# A minibinder against Cse2 from Marichromatium

The target is the CRISPR-associated protein Cse2 from Marichromatium, possibly a single domain of it.

Target sequence: MAKDTQSQDDDQMQEFRDLHARHAALPNGLQAELRRVDHPDTLRDCAGLYRLFPGVRPTDQQLRQAFLLPWCKEVESAQPLAQRCAEHIHERRIIQMARDTAPQDLIAFRRLLIHLHSQAPVGWLEVARLAQFWSDRCKRRFVEDFYLNLYSLDQGDAA

Starting binder: GLSPELQRRVISILRRAYAFGGLDNDPESYLEALRDQGFTAEEKEEIEAYVRNNPEEIRRRVRQ

This is the structural model for those sequences.
């Protein structure tokens, strides 16, 4: 009997939590190496990548996750990422990231996470899912969520 | 057609994408979500045929 959708999603979320924990358990030197990369392809030269994904050749999805993971302090955040971006990041940067092609779009997104890392906690589970399904459709949805939050802030909506 | 095992993997991935909210109801959206999920080149060809030939079946199974 196939697992239902909720059970499969819970298993996937546990995999993301386990990945976050494996990163946190890396020696400090390996964590620092992963933070210093400036391009997703460079990750294939990092020993830490192969500790995050033992025994396998990491897929492009996994490479995207490893590229973003060092900048996600919390496993889960009470606030959506688009809300954090609306509070701290100028809309021009969001639009440019969404218009960039691969891999510049992901590089720009990482820079947003780095910016937020010094300002507000970023939750890994949401970022991991964005990295899993990273696409023009995901970026469009993220832009929509950003503007919904931005307009709420600008209108001073008491409701 | 696509083996039952590969169909289950495809539907599982698409259910995760749907639950996330980044999946439109069309074949191109399905293929985009499946692009980087570890399938071989041969599997990707088979999956594309399955997705393009069975969009309504996929929609029903993903939304269950």
């Amino acid at each position: 009997m196939a697992k239902d959708t909720q059970s499969q999603d819970d298993d996937q979320m546990q995999e993301f939590r386990d990945l976050h924990a494996r990163h946190a358990a890396l020696p400090n030197g390996l964590q620092a190496e992963l933070r210093r990369v400036d391009h997703p392809d460079t990750l294939r030269d990092c020993a830490g990548l192969y500790r995050l994904f033992p025994g396998v050749r990491p897929t492009d999805q996994q490479l995207r996750q490893a590229f973003l993971l060092p900048w996600c302090k919390e496993v889960e955040s009470a606030q959506p990422l688009a809300q954090r971006c609306a509070e701290h990041i100028h809309e021009r940067r969001i639009i440019q990231m969404a218009r960039d092609t691969a891999p510049q779009d992901l590089i720009a997104f990482r820079r947003l996470l780095i910016h937020l890392h010094s300002q507000a906690p970023v939750g890994w589970l949401e970022v991991a899912r964005l990295a899993q399904f990273w696409s023009d459709r995901c970026k469009r949805r993220f832009v929509e969520d950003f503007y919904l939050n931005l307009y709420s802030l600008d209108q001073g909506d008491a409701a | 057609g696509l083996s039952p095992e590969l169909q289950r993997r495809v539907i599982s991935i698409l259910r995760r994408a749907y639950a996330f909210g980044g999946l439109d109801n069309d074949p191109e959206s399905y293929l985009e979500a499946l692009r980087d999920q570890g399938f071989t080149a041969e599997e990707k060809e088979e999956i594309e045929a399955y997705v393009r030939n069975n969009p309504e079946e996929i929609r029903r199974r993903v939304r269950q």

The site is mostly helical, bringing together the target's N-terminal helix (T5 to Q12), a patch from D60 to R64, and the stretch from E126 to R141. All structures and effects on binding here are computational calls from a structure prediction model, not measurements. Each mutant is compared with the parent sequence, the best design so far. The starting binder has no reliable placement on the target.

## Binder helix 1

The first mutant pairs R15E in helix 1 with Q64S at the C-terminus and is predicted to be neutral. Neither it nor the parent docks convincingly, so there are no contacts to interpret.

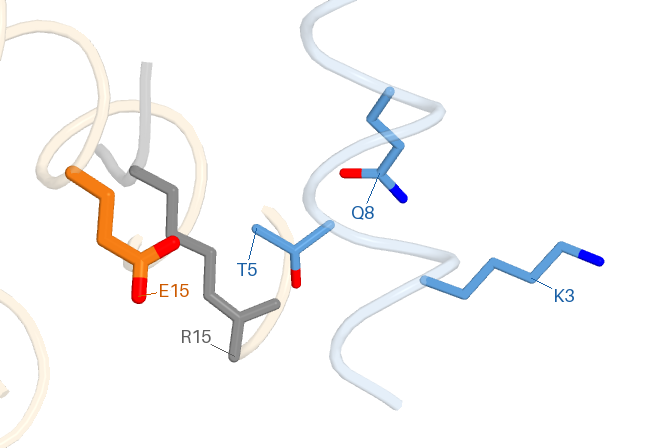
R15E near target K3, T5 and Q8, with the old side chain gray, the new one orange and target residues blue. Only one of the repeated predictions is pictured each time, with dashes for its possible hydrogen bonds; a bond that most other predictions lack is treated as absent in the text.

A17F ranks lower. The binder still has no settled position, so contacts cannot explain the drop.

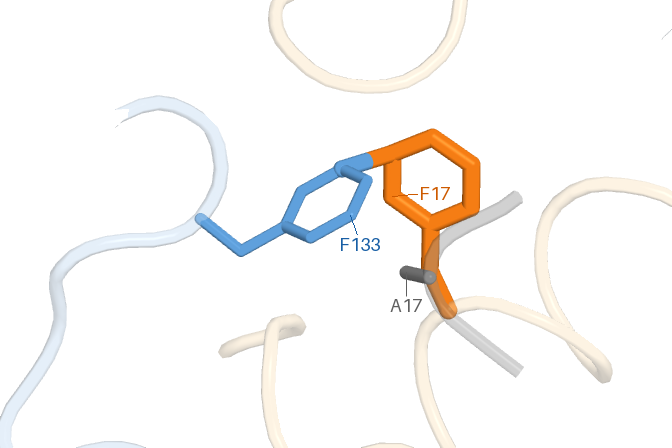
A17F beside target F133.

R16I is predicted to be strongly beneficial and becomes the parent sequence. The binder now docks, with I16 against target T5, Q8, D9, R129 and F133. A branched hydrocarbon probably suits the F133 ring and the aliphatic parts of its neighbours, whereas arginine would bring a positive charge up to R129.

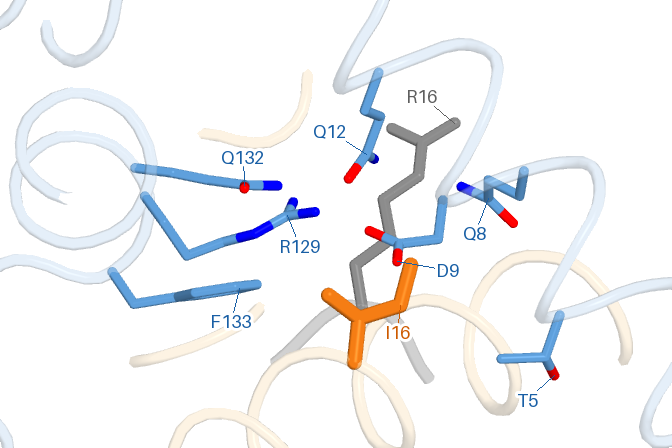
R16I among target T5, Q8, D9, R129 and F133.

R8F with I16F ranks lower. Binder F8 rests on target D4 and Q8, where arginine only grazed D4. The ring at position 16 keeps target D9, R129 and F133, but trades T5 and Q8 for Q12, M13, Q132 and the target's own F16. Binder S12 loses its hydrogen bond to target T5, so the added bulk may displace the helix, though either change could be responsible.

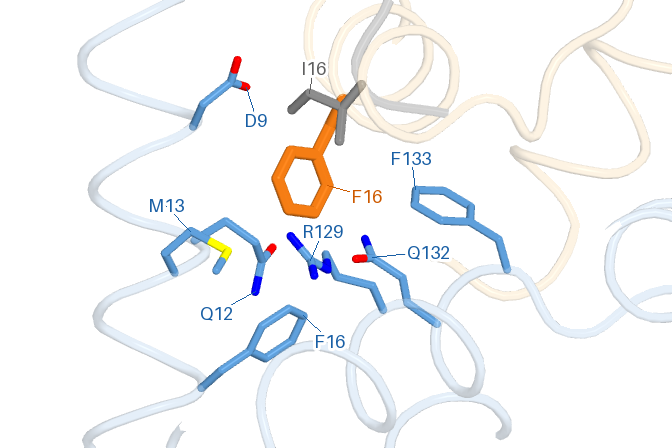
I16F with target D9, Q12, M13, F16, R129, Q132 and F133.

Together, I13S and A17M are predicted to be strongly deleterious. Binder I13 and A17 both lie against target F133 in the parent, and the mutant no longer docks reliably. Serine removes hydrophobic surface and methionine may crowd the ring, but their effects cannot be separated.

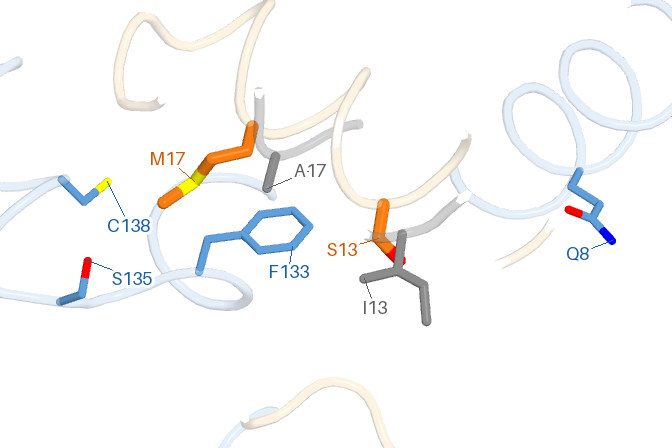
I13S and A17M around target Q8, F133, S135 and C138.

R15K with A17D ranks far lower. Binder K15 hydrogen-bonds to the backbone of target K3 instead of to T5, and binder S12 lets go of T5. Binder D17 gains a salt bridge to target R137 while still lying against F133. The cost of putting a carboxylate on an aromatic face may outweigh that ion pair, although the lysine could also contribute.

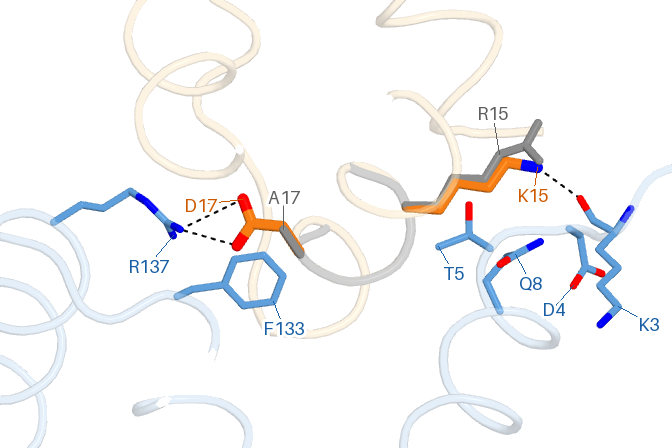
R15K and A17D near target K3, T5, F133 and R137, with the old binder laid onto the new pose.

## Helix 2 and the following loop

E32V, in helix 2, is predicted to be strongly deleterious. Binder E32 touches target S135 and forms a salt bridge with R137; with valine, the binding mode becomes uncertain. Losing the ion pair is a plausible cause, as is valine's poorer fit in a helix.

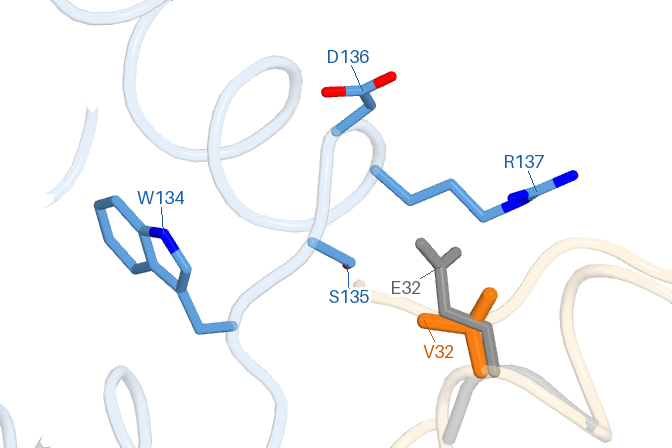
E32V near target S135 and R137, with the mutant laid onto the parent's pose.

Combining R8S in helix 1 with D36A in the loop ranks far lower, and no dependable pose remains. In the parent, binder R8 only brushes target D4. Binder D36, despite the nearby negative charge of target D60, pairs with R64 and makes a backbone hydrogen bond to Q61. That makes D36A the likelier culprit, though it is not tested alone.

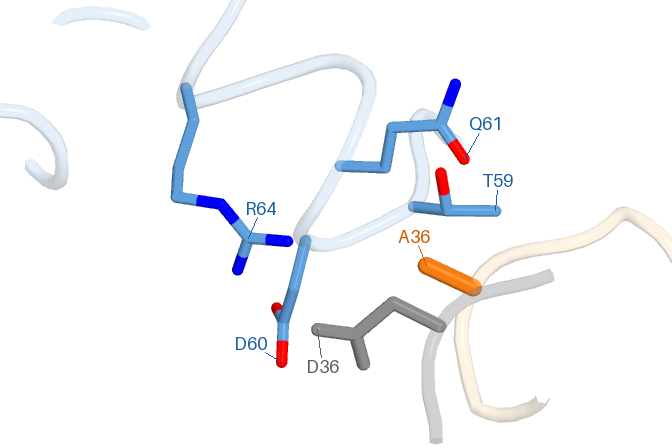
D36A beside target D60, Q61 and R64.

## Helix 1 opposite target R129

I16P with F20V is predicted to be strongly deleterious. Binder P16 keeps target R129 and F133 but loses the N-terminal helix. Binder F20 lies across target R129, L130 and C138, whereas V20 reaches only F133. Proline also lacks the amide hydrogen that a helix needs at this position.

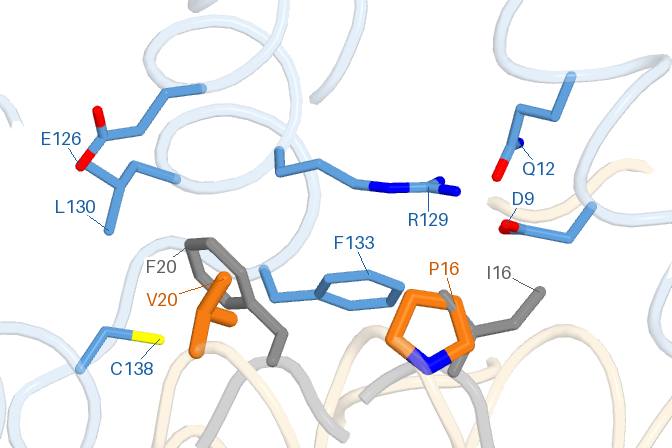
I16P and F20V with target D9, R129, L130, F133 and C138.

I16A with F20V also ranks lower, though less severely. Binder A16 likewise touches only target R129 and F133, while V20 now contacts R129, L130, F133 and C138. Since these two mutants share F20V, alanine is better tolerated than proline here, probably because it preserves the helix. The remaining deficit could come from either smaller side chain.

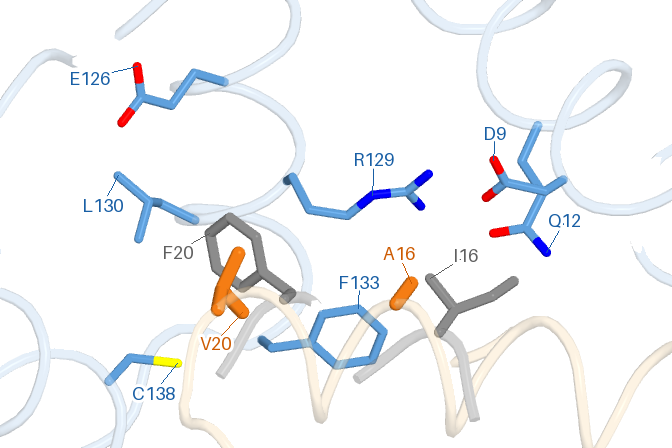
I16A and F20V with target D9, R129, L130, F133 and C138.

## Around target R137 and F133

The helix 2 change S29T is predicted to be deleterious. Threonine keeps serine's hydrogen bond and packing with target R137, but binder D24 stops packing against R137 and binder A33 leaves target F133. The extra methyl may nudge the helix, although the local contacts do not explain the result.

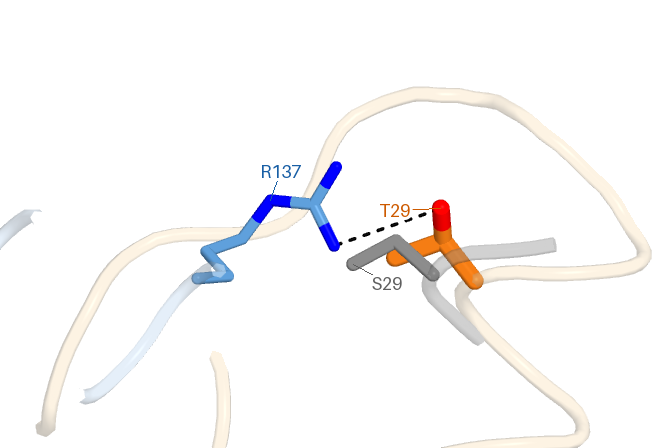
S29T beside target R137.

I13L with R35K comes out neutral, so the parent stays. Binder L13 only skims target Q12, Q132 and F133, where isoleucine sat against F133. Binder K35 gives up arginine's hydrogen bond to the backbone of target W134, but also escapes the like charge of R64, and these effects may offset each other. Binder E32 loses its salt bridge to target R137, so that pair is not indispensable.

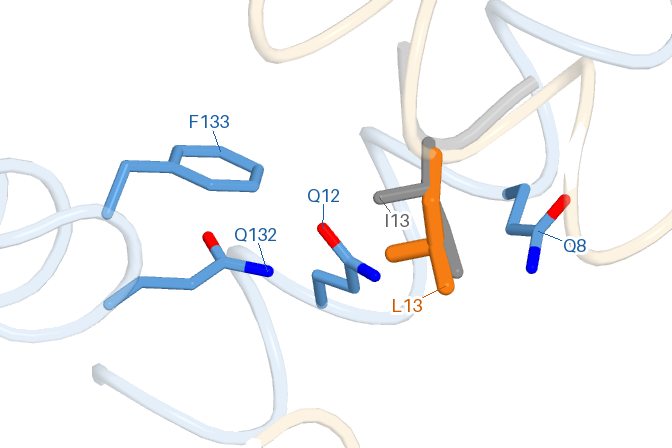
I13L with target Q8, Q12, Q132 and F133.

The loop changes D24E and D36Y together rank far lower, leaving the binder without a reliable placement. In the parent, binder D24 forms salt bridges with target R137 and R140. Glutamate keeps that charge, whereas tyrosine at 36 removes the partner of target R64. This points to position 36, as D36A does, without isolating it.

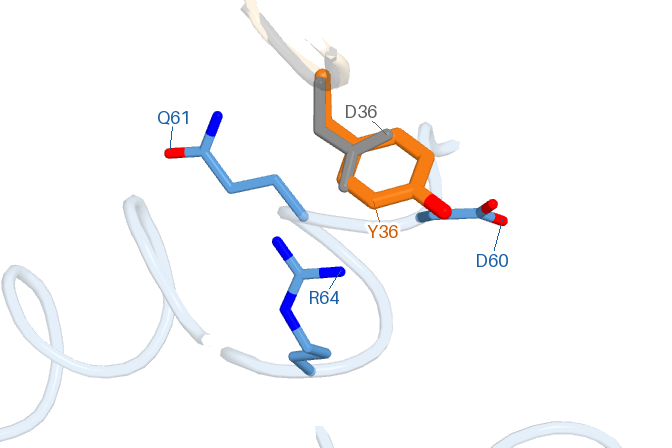
D36Y near target D60, Q61 and R64, with the mutant laid onto the parent's pose.

## Helix 1 between target T5 and R141

I16N with E28Q is predicted to be strongly deleterious, and the docking again becomes uncertain. Binder E28, in helix 2, has no persistent target contact, so suspicion falls on the polar amide replacing I16 against target F133. That reading agrees with the poor docking seen with arginine there.

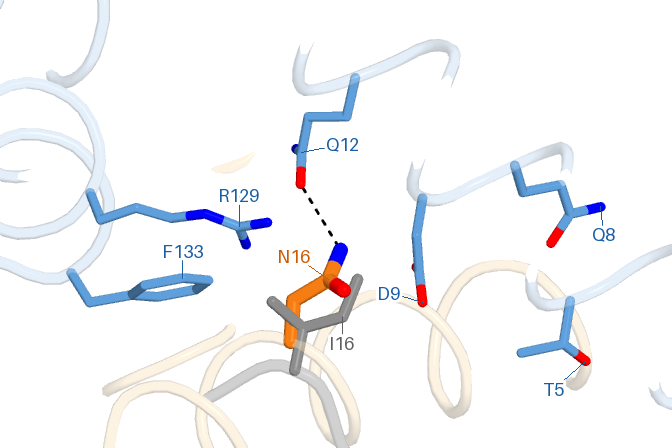
I16N among target T5, Q8, D9, R129 and F133.

F20Y ranks far lower. The binder's ring keeps target R129 but loses L130 and C138. With only a hydroxyl added, the likely explanation is that this nonpolar patch offers it too little room or no hydrogen-bonding partner.

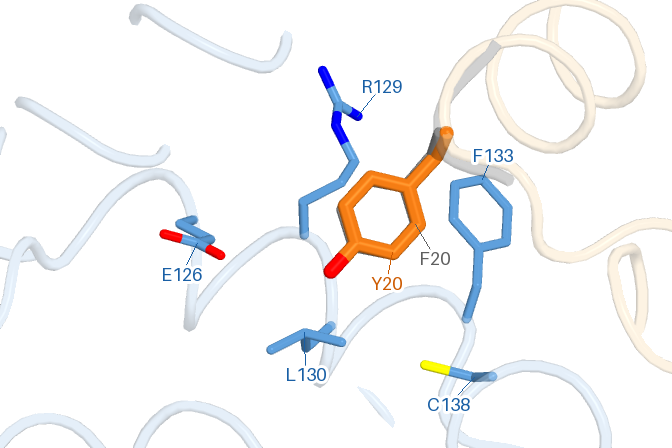
F20Y with target R129, L130, F133 and C138.

G21M with D24E is predicted to be beneficial, and both changes are kept. Binder G21 scarcely reaches target R141, but M21 lies against F133, C138 and R141 and makes a backbone hydrogen bond to R141. Binder E24 only grazes target R137, giving up aspartate's salt bridges, and binder F20 loses C138. Methionine plausibly fills empty space and steadies the helix, but the gain belongs to the pair.

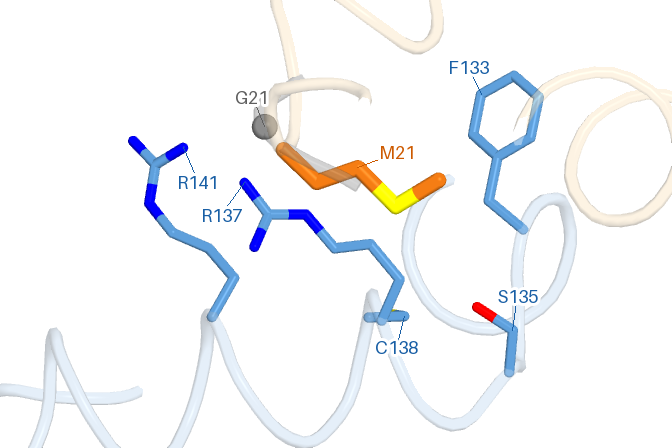
G21M with target F133, R137, C138 and R141.

## The assembled interface

The best design carries R16I, G21M and D24E. It ranks far higher than the start, and its interface is predicted with confidence.

Final binder: GLSPELQRRVISILRIAYAFMGLENDPESYLEALRDQGFTAEEKEEIEAYVRNNPEEIRRRVRQ

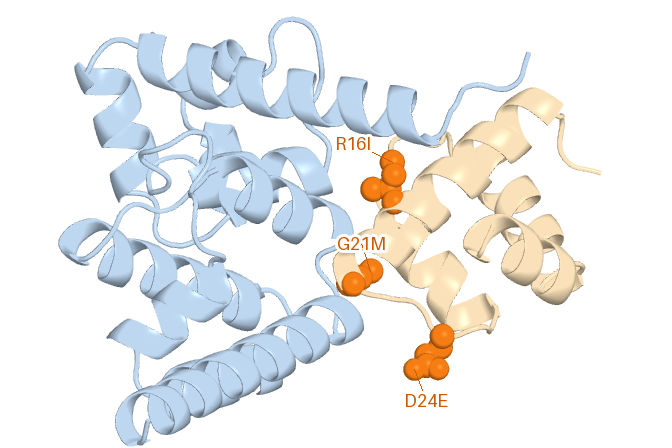
The final complex, with the target pale blue, the binder pale orange and side chains that differ from the start as orange spheres.

The predictions favor a nonpolar helical face centered on target F133. Binder I13, I16, A17 and M21 gather around that ring, while F20 covers target R129 and L130. The clearest preferences are isoleucine over arginine at binder position 16 and phenylalanine over tyrosine at 20. Position 17 appears to suit a small side chain, and position 21 a long, flexible hydrophobic one.

Polar contacts frame this core. Binder S12 and R15 hydrogen-bond to target T5, binder Q37 to target Q132, and binder D36 pairs with target R64. The rankings support keeping acids at binder 32 and 36 and serine at 29, whereas the salt bridges from 24 appear expendable. They argue against proline or polar residues at 16, a hydroxyl on the ring at 20, and gaining a salt bridge by placing a charge against target F133.